# Reading antibody swaps against ferrous iron transport protein A

Target, ferrous iron transport protein A: MMISLADLEEGEKARIVSIRGGFGFVRNLRARGIREEKIVEIVAKHPLRGPVVISIDGREMSIGRGMAEKIFVERI

Starting antibody Fv, with heavy (H:) and light (L:) chains each numbered sequentially: VH: QITLKESGPTLVKPTQTLTLTCTVSGFSLTDYDVHWIRQPPGKALEWLGVIDTDGNTGYNAAFMSRLTITKDNSKNQVVLTMNNMDPVDTATYYCARALEGDQVFDYWGQGTLVTVSS VL: DIQMTQSPSSLSASVGDRVTITCKASQDRLIWVAWYQQKPGKAPKLLIYDTSKRLTGVPDRFSGSGYGTDFTFTISSLQPEDIATYFCQQDSDPPLTFGQGTKLEIK

Predicted complex (target, then binder):
Amino acid sequence: MMISLADLEEGEKARIVSIRGGFGFVRNLRARGIREEKIVEIVAKHPLRGPVVISIDGREMSIGRGMAEKIFVERI
Amino acid sequence: QITLKESGPTLVKPTQTLTLTCTVSGFSLTDYDVHWIRQPPGKALEWLGVIDTDGNTGYNAAFMSRLTITKDNSKNQVVLTMNNMDPVDTATYYCARALEGDQVFDYWGQGTLVTVSS
Amino acid sequence: DIQMTQSPSSLSASVGDRVTITCKASQDRLIWVAWYQQKPGKAPKLLIYDTSKRLTGVPDRFSGSGYGTDFTFTISSLQPEDIATYFCQQDSDPPLTFGQGTKLEIK
């Protein structure tokens, strides 16, 4: 079942299936290592629609909630 | 009123370089990505490439070795350059604006037919 | 690359008929699909994006749906002005690719 990355709970892992957006947005995410077939884990979700901290390939990074809503995943 | 208009030569000889200019009005090239798409007579549309708001480009790998897209934000112009033209490149060439945040095209130019022939 | 295969390649129907056109993606990958109308000698006109959303100003007789690899475009009641070729486009995995088109005619 596919859901947005923003809908995962802290500690959940998922596989990135699709990234929505215009050319520049997708290019920027991929350059940061956020790309299809990568396994992502939610490390923390900040309150008040704040950033989401994720882990990919052992590296943690912070992304905005709006960016997370455009990344679609399948739970593992 | 949002418009895009393609201009350039309509007849090109094999091996020559095609240069087409897309002039836009009613929106800023700093706000919207512009794509180039072509349609050979009676055939499906083919995506060629894109230039984004920051000037970064992406190309269809099938054309990447001979394709360059540039722009001048102050002149409202996006330029397609395609080297080493061949008769199979005969097509109507379009520039099109991507819907904000998306890779679908809400405004297209009228298109220009480019014929590649001796 | 994801190929989009449309069917049928041509279609004849009467005014008032329900018309259905399909596109099939070559890979079972999450994608979203747009639908365009193109009249002879004219550029394509965007009707549907994100698989099912109508662009502002598009009549509600036009709709889209789909999941997996199978996507459907429907005209609920065909009008004379709907004579055109219709194309799907996947917008998710570059290079962006289009279906080969369905030519729609009135009987």
């Amino acid at each position: 079942m596919m859901i947005s990355l923003a809908d995962l709970e802290e500690g959940e892992k998922a596989r990135i299936v699709s990234i929505r957006g215009g050319f520049g947005f997708v290019r920027n995410l991929r350059a940061r290592g956020i790309r299809e077939e990568k396994i992502v884990e939610i490390v923390a979700k900040h309150p008040l629609r704040g950033p989401v901290v994720i882990s990919i390939d052992g590296r943690e990074m912070s992304i905005g909630r709006g960016m997370a809503e455009k990344i679609f995943v399948e739970r593992i | 009123q949002i418009t895009l208009k393609e201009s350039g030569p309509t007849l090109v000889k094999p091996t020559q370089t095609l240069t087409l200019t897309c002039t836009v009005s009613g929106f800023s090239l700093t706000d919207y990505d512009v794509h180039w798409i072509r349609q050979p007579p009676g055939k499906a549309l083919e995506w060629l490439g894109v230039i984004d708001t920051d000037g970064n480009t992406g190309y269809n790998a099938a054309f990447m070795s001979r394709l360059t897209i540039t722009k001048d934000n102050s002149k409202n112009q996006v330029v397609l350059t395609m080297n080493n033209m061949d008769p199979v490149d005969t097509a109507t060439y379009y520039c099109a604006r991507a819907l904000e945040g998306d890779q679908v095209f809400d405004y297209w130019g009228q298109g220009t037919l480019v014929t590649v022939s001796s | 690359d994801i190929q989009m295969t449309q069917s049928p390649s041509s279609l004849s129907a009467s005014v008032g008929d329900r018309v259905t056109i399909t596109c099939k993606a070559s890979q079972d990958r999450l994608i979203w699909v747009a639908w365009y109308q193109q009249k002879p000698g004219k550029a394509p006109k965007l009707l549907i994006y994100d698989t099912s959303k109508r662009l502002t100003g598009v009549p509600d007789r036009f709709s889209g749906s789909g999941y997996g690899t199978d996507f459907t475009f429907t005209i609920s009641s065909l009008q004379p002005e709907d004579i055109a070729t219709y194309f799907c486009q996947q917008d998710s995995d570059p290079p962006l690719t289009f279906g080969q088109g369905t030519k729609l005619e009135i009987k």

All structures and binding effects here come from computation, not from experiment.

## H:Val50Trp + L:Asp50Arg

Q: This mutant enlarges a CDR-H2 valine and reverses a CDR-L2 charge. The starting design, our baseline, has no reliable pose, so the old contacts are unknown. How does the mutant stack up on predicted binding?

A: Behind the baseline. Its pose is also uncertain, and neither swap can be singled out.

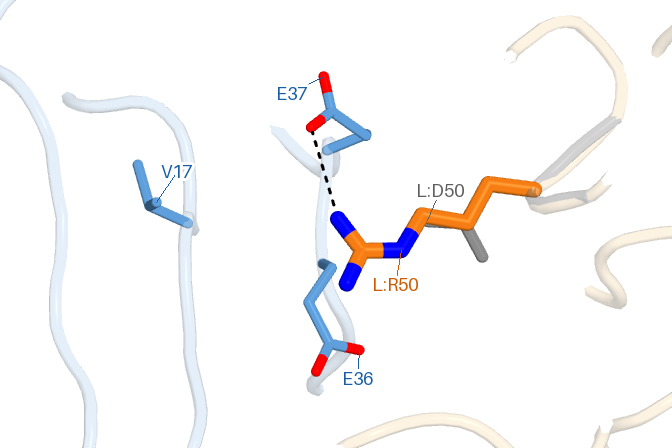
L:Asp50Arg near target Val17, Glu36 and Glu37 (blue), with the old side chain gray, the new one orange and the old binder overlaid on the new pose. In every panel, a dashed line is a polar contact in that particular model; the text follows the consensus of the predictions, so the two can differ.

## H:Gln103Leu

Q: A polar CDR-H3 glutamine with unknown partners becomes hydrophobic leucine. What's the verdict?

A: Unfavourable, with weaker predicted binding. The amide may be useful, but there is no dependable pose to show how.

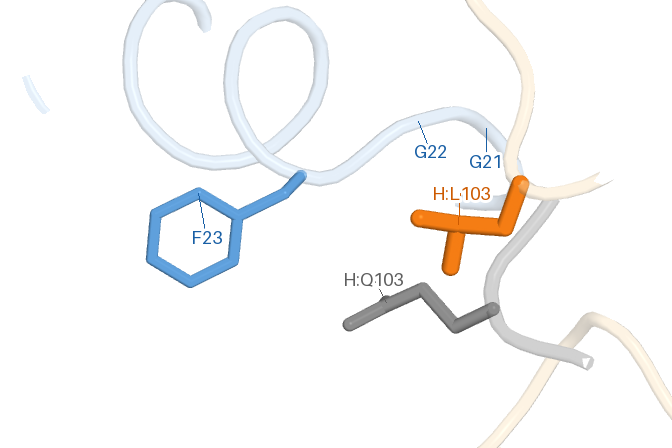
H:Gln103Leu with target Gly21, Gly22 and Phe23.

## H:Asp33Phe

Q: An aromatic ring replaces a CDR-H1 aspartate whose contacts are unresolved. How does modelled affinity compare?

A: It falls short of the baseline. Losing a small polar group may matter, though the pose remains unclear.

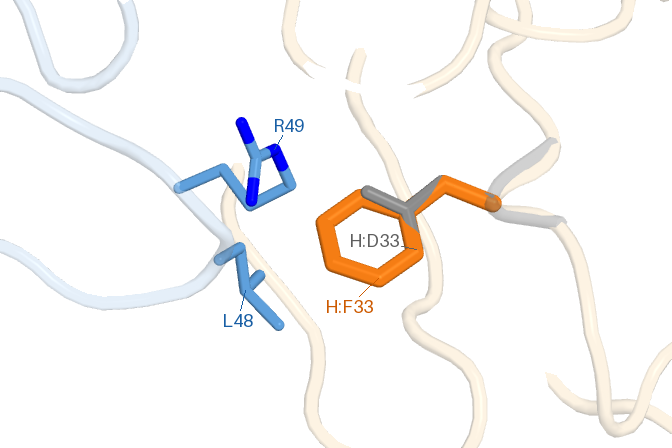
H:Asp33Phe with target Leu48 and Arg49, the old binder overlaid on the new pose.

## H:Gln103His + L:Trp32Asp

Q: Histidine enters CDR-H3, and a small acid replaces a CDR-L1 tryptophan. Neither old residue has established contacts. Where does predicted binding stand?

A: Behind the baseline, again without a trustworthy pose. Removing a broad aromatic surface could be costly, but the swaps are not separated.

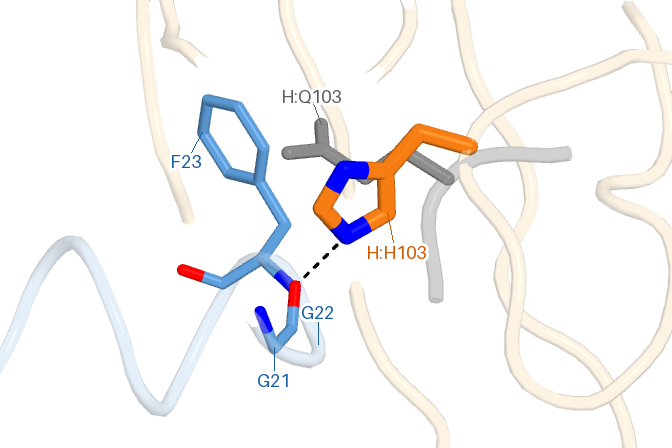
H:Gln103His with target Gly21, Gly22 and Phe23.

## H:Gly58Glu

Q: A CDR-H2 glycine with no known partner gains an acidic side chain. What's the verdict?

A: Unfavourable: computed binding weakens. The position may have little room, although the uncertain pose cannot confirm that.

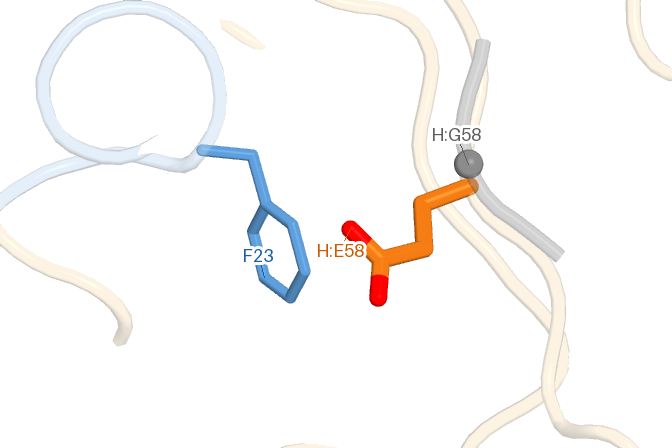
H:Gly58Glu with target Phe23.

## H:Asp33Arg + L:Asp91Thr

Q: Two aspartates with unresolved contacts change, one turning positive in CDR-H1 and one neutral in CDR-L3. How does expected affinity compare?

A: It falls short of the baseline. The charge shift is substantial, but no reliable contacts explain the result.

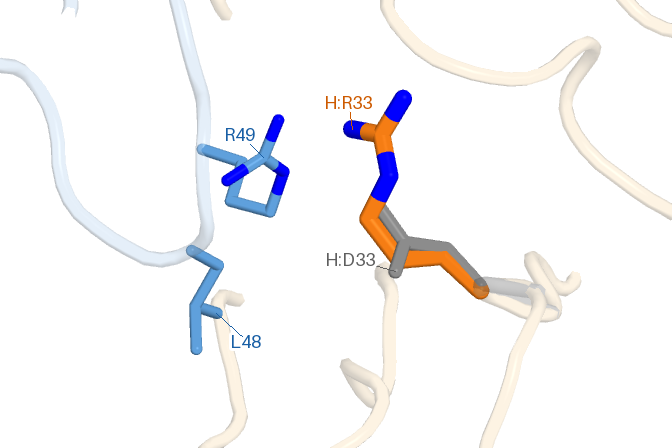
H:Asp33Arg with target Leu48 and Arg49, the old binder overlaid on the new pose.

## H:Asp33Val + H:Gln103Thr

Q: Short, branched side chains replace two polar residues in CDR-H1 and CDR-H3, their partners still unknown. How does this mutant stack up?

A: Behind the baseline on predicted binding. Its placement on the target is too doubtful to suggest why.

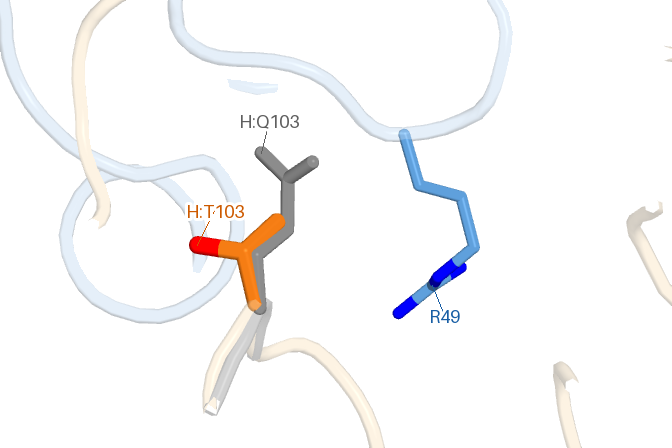
H:Gln103Thr with target Arg49, the old binder overlaid on the new pose.

## H:Asp33Tyr

Q: The same CDR-H1 aspartate becomes tyrosine, a ring that can hydrogen bond. What's the verdict?

A: Unfavourable, with weaker modelled binding and an unsettled pose. Phenylalanine and tyrosine each lose alone, and arginine and valine lose in pairs, suggesting that a short acid suits this position.

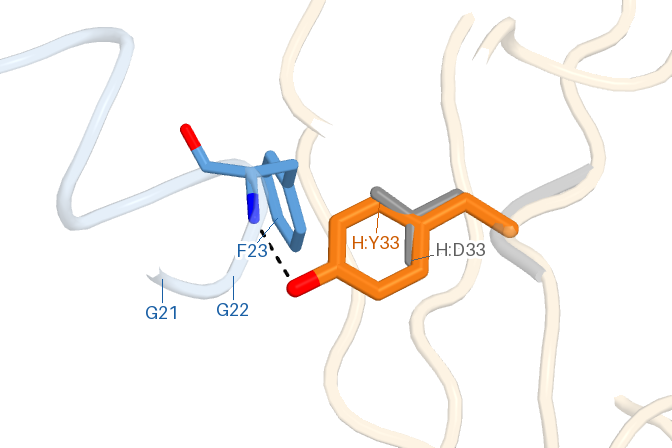
H:Asp33Tyr with target Gly21, Gly22 and Phe23, the old binder overlaid on the new pose.

## H:Asp102Thr + L:Ser92Arg

Q: CDR-H3 loses an acid, and a CDR-L3 serine becomes arginine. Neither old residue has defined contacts. How does predicted affinity compare?

A: It outperforms the start and becomes the baseline, now with a credible pose. H:Thr102 brushes target Arg20, Gly21 and Gly22, while L:Arg92 grazes target Val17 and Arg30. Neutral threonine may sit more easily by the glycine loop, and arginine offers reach, but the credit belongs to the pair.

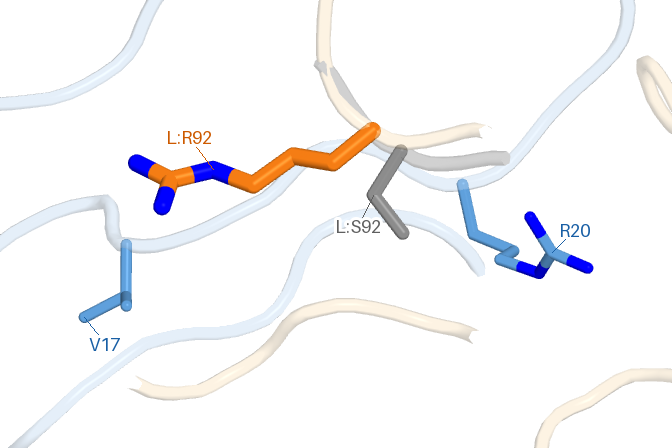
L:Ser92Arg with target Val17 and Arg20.

## H:Thr57Ala

Q: H:Thr57 in CDR-H2 only skims target Phe23. How does the smaller alanine stack up?

A: Roughly level on predicted binding, so the baseline stays. The alanine's backbone hydrogen bonds to target Arg27. The threonine side chain apparently contributes little.

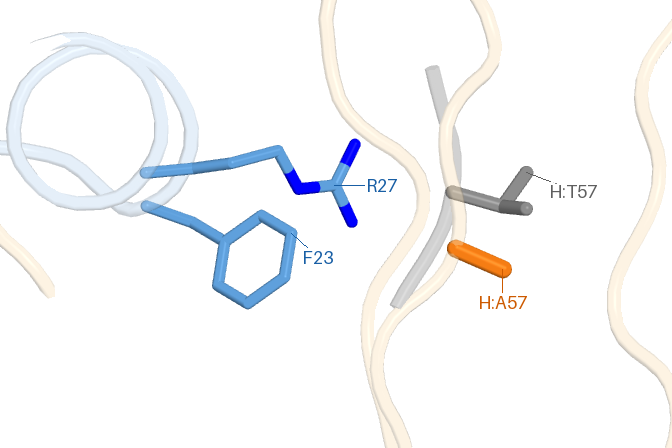
H:Thr57Ala with target Phe23 and Arg27.

## H:Val50Phe

Q: H:Val50 in CDR-H2 rests against Phe23 in a target helix. What's the verdict on phenylalanine here?

A: Strongly unfavourable: predicted binding is far weaker, and the pose is no longer reliable. A larger side chain probably crowds target Phe23, which also fits the earlier loss by the pair containing H:Val50Trp.

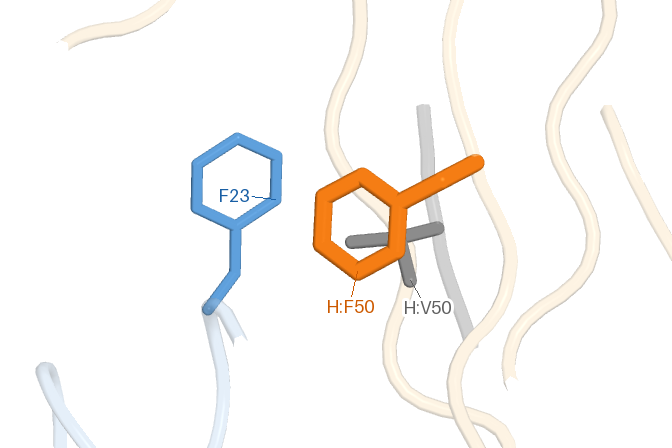
H:Val50Phe with target Phe23.

## H:Gly101Arg

Q: H:Gly101 in CDR-H3 shares a backbone-to-backbone hydrogen bond with target Gly22. How does modelled affinity compare with arginine in its place?

A: It falls short of the baseline. The bond survives, and a close approach between two acids, L:Asp93 and target Glu36, even disappears, so the contacts do not explain the loss. The loop may need glycine's flexibility.

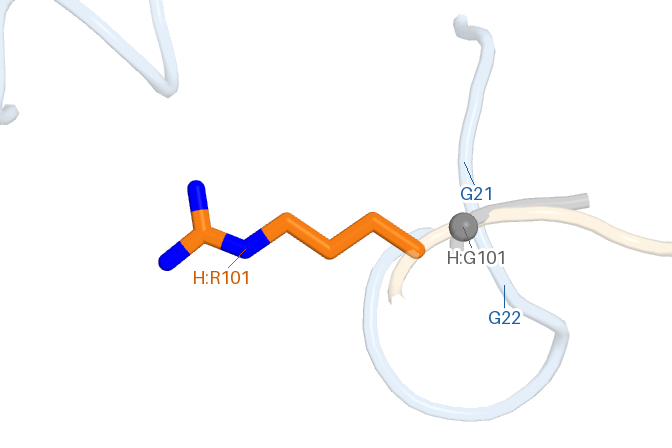
H:Gly101Arg with target Gly21 and Gly22.

## L:Arg29Val

Q: L:Arg29 in CDR-L1 makes no lasting contact with the target. How does valine stack up?

A: Ahead on predicted binding, and it joins the baseline. Valine has no steady target partner either, but H:Thr102 now settles against target Arg20. The benefit is probably indirect, perhaps through a shift in how the loops sit.

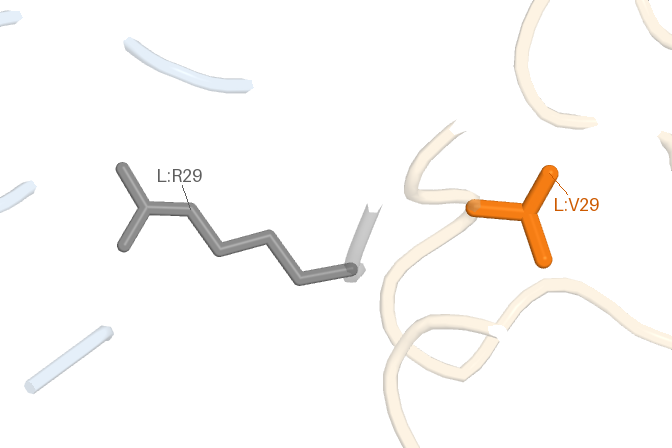
L:Arg29Val, the old binder overlaid on the new pose, with no target residue near enough to draw.

## H:Gln103Trp

Q: In this baseline, H:Gln103 of CDR-H3 lies against target Gly22 and Phe23. What's the verdict on tryptophan?

A: Unfavourable, with weaker computed binding. Tryptophan hydrogen bonds to the backbone of target Gly21, H:Asp52 bonds to that of target Gly24, and L:Ile31 and L:Trp32 meet target Met2. However, glutamine's packing is gone, as is that of H:Thr102 on target Arg20. The new contacts seem not to repay the disturbed fit around the glycine loop.

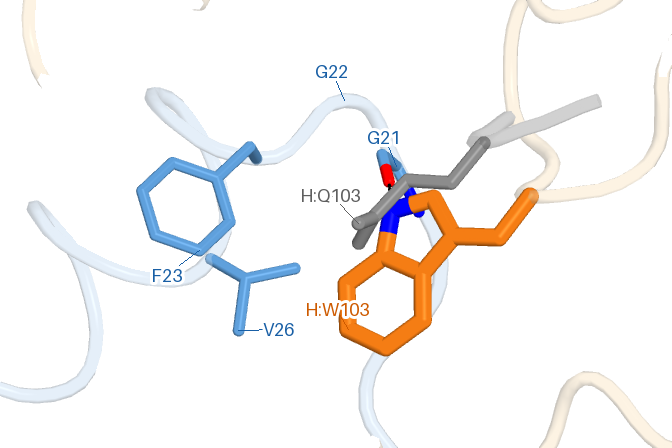
H:Gln103Trp with target Gly21, Gly22, Phe23 and Val26.

## H:Thr57Ala + H:Ala98Asp

Q: This mutant trims H:Thr57, which grazes target Phe23, and puts an acid at H:Ala98, a CDR-H3 residue without a regular target contact. How does expected affinity compare?

A: It falls far short of the baseline. Both positions keep their minimal roles in contact, but the interface rearranges. H:Asp52 trades packing on target Gly24 for a salt bridge to target Arg27, and H:Thr102 trades packing on target Arg20 for a backbone hydrogen bond to it. H:Gly101 gains a backbone bond with target Gly21, while H:Gln103 loses its packing on target Gly22.

Since H:Thr57Ala alone is neutral on an earlier baseline, suspicion falls on the aspartate, whose charge may distort the base of CDR-H3.

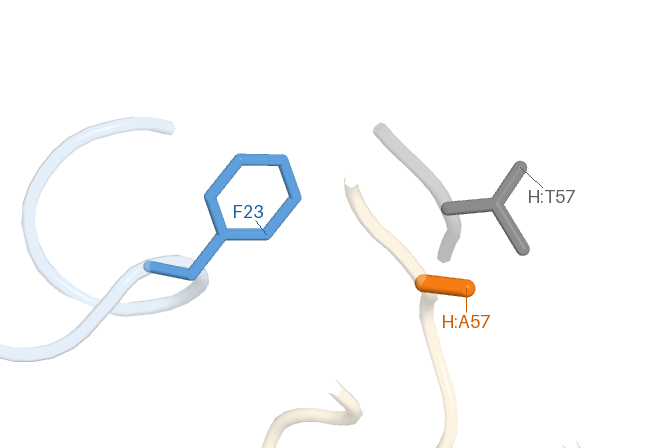
H:Thr57Ala with target Phe23.

## H:Gly58Met + H:Gln103Trp

Q: H:Gly58 lightly touches target Phe23, and H:Gln103 rests on target Gly22 and Phe23. How does enlarging both stack up?

A: Far behind the baseline on predicted binding. Both new residues press on target Phe23, tryptophan and H:Gly101 bond to the backbone of target Gly21, and L:Leu30 and L:Ile31 meet target Val17 and Met2, respectively. L:Asp93 moves clear of target Glu36, but H:Asp52 and H:Thr102 lose their packing on target Gly24 and Arg20. Tryptophan alone costs less, so methionine likely adds crowding.

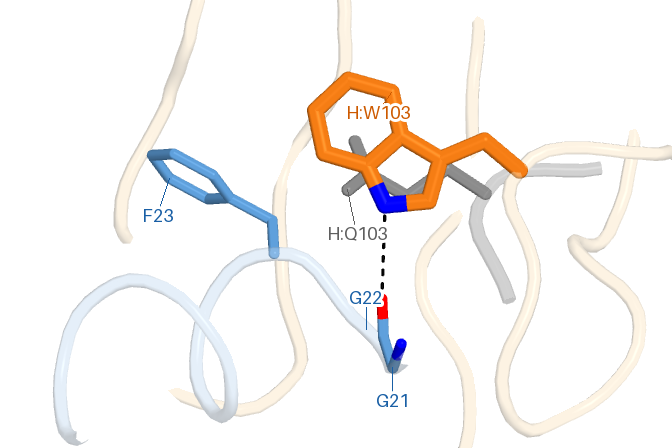
H:Gln103Trp with target Gly21, Gly22 and Phe23.

## L:Asp93Arg

Q: L:Asp93 in CDR-L3 sits close to another acid, Glu36 in a target loop. What's the verdict on arginine?

A: Favourable: predicted binding improves, and the swap enters the baseline. L:Arg93 forms a salt bridge with target Glu36, and neighbouring L:Arg92 gains one too. Turning repulsion into attraction is the likely reason.

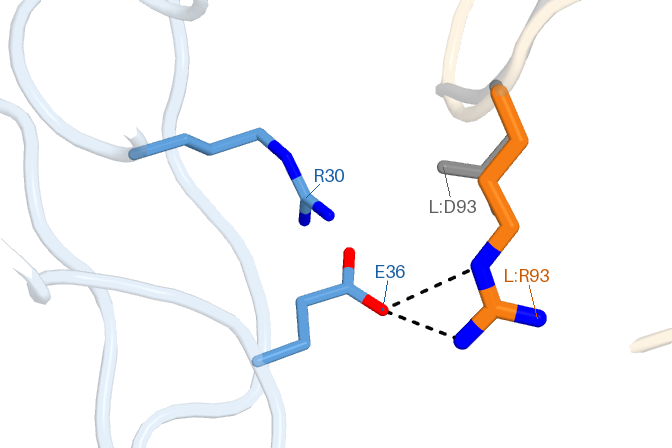
L:Asp93Arg with target Arg30 and Glu36.

## H:Thr57Ala

Q: In the updated baseline, H:Thr57 still just brushes target Phe23. How does alanine compare in modelled affinity now?

A: It matches the baseline closely and is not carried forward. Alanine makes the same glancing contact, again suggesting that either small residue serves.

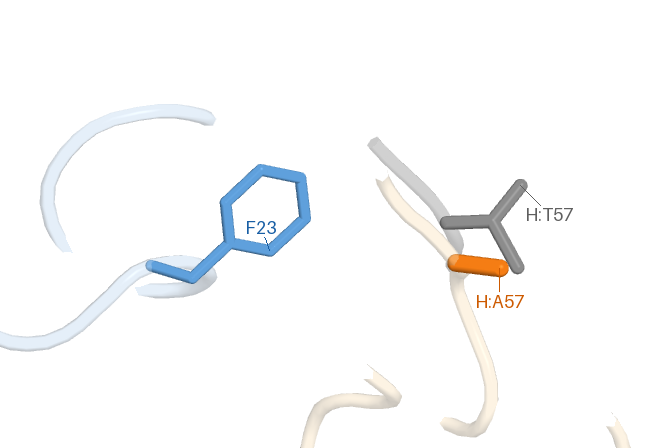
H:Thr57Ala with target Phe23.

## What this target wants from a binder

The best design carries H:Asp102Thr + L:Arg29Val + L:Ser92Arg + L:Asp93Arg. It is predicted to bind far better than the start, with a confidently modelled interface.

Its sequence: VH: QITLKESGPTLVKPTQTLTLTCTVSGFSLTDYDVHWIRQPPGKALEWLGVIDTDGNTGYNAAFMSRLTITKDNSKNQVVLTMNNMDPVDTATYYCARALEGTQVFDYWGQGTLVTVSS VL: DIQMTQSPSSLSASVGDRVTITCKASQDVLIWVAWYQQKPGKAPKLLIYDTSKRLTGVPDRFSGSGYGTDFTFTISSLQPEDIATYFCQQDRRPPLTFGQGTKLEIK

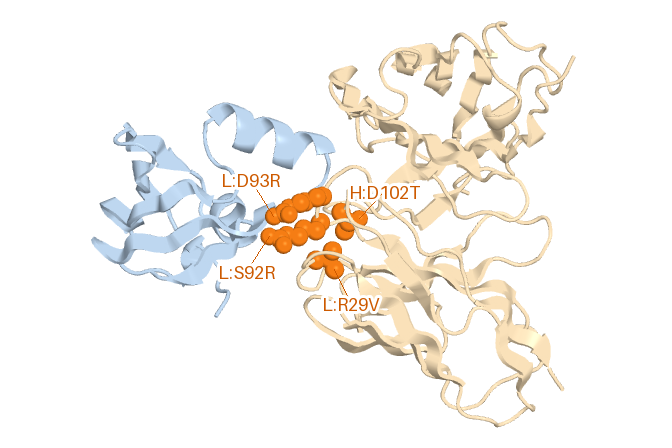
The whole final complex, with the target pale blue, the binder pale orange and side chains that differ from the start as orange spheres.

The predictions favour charge matched to each patch of the target. Target Glu36 pairs with L:Arg92 and L:Arg93, and L:Arg92 also bonds to the backbone of target Val17. Target Arg20, on a strand, takes salt bridges from L:Asp50 and L:Asp91, with neutral H:Thr102 alongside. Aromatic L:Trp32 lies against target Arg20 and Phe72 and hydrogen bonds to target Ser18, while hydrophobic L:Leu30 meets target Met2. Several of these roles rest on the modelled structure, with no single swap to test them.

Around the target helix, the predictions favour modest side chains. H:Val50, H:Asp52 and H:Gln103 surround target Phe23, H:Asp33 bonds to its backbone, and H:Asn56 rests against target Arg27. They also favour keeping H:Gly58 and H:Gly101 and, away from direct contact, valine over arginine at L:29.

They disfavour an acid facing target Glu36, aromatic replacements at H:33, H:50 or H:103, and probably an acid at H:98. Extra contacts appear to be a poor trade when they disturb the fit along target Arg20 to Gly24.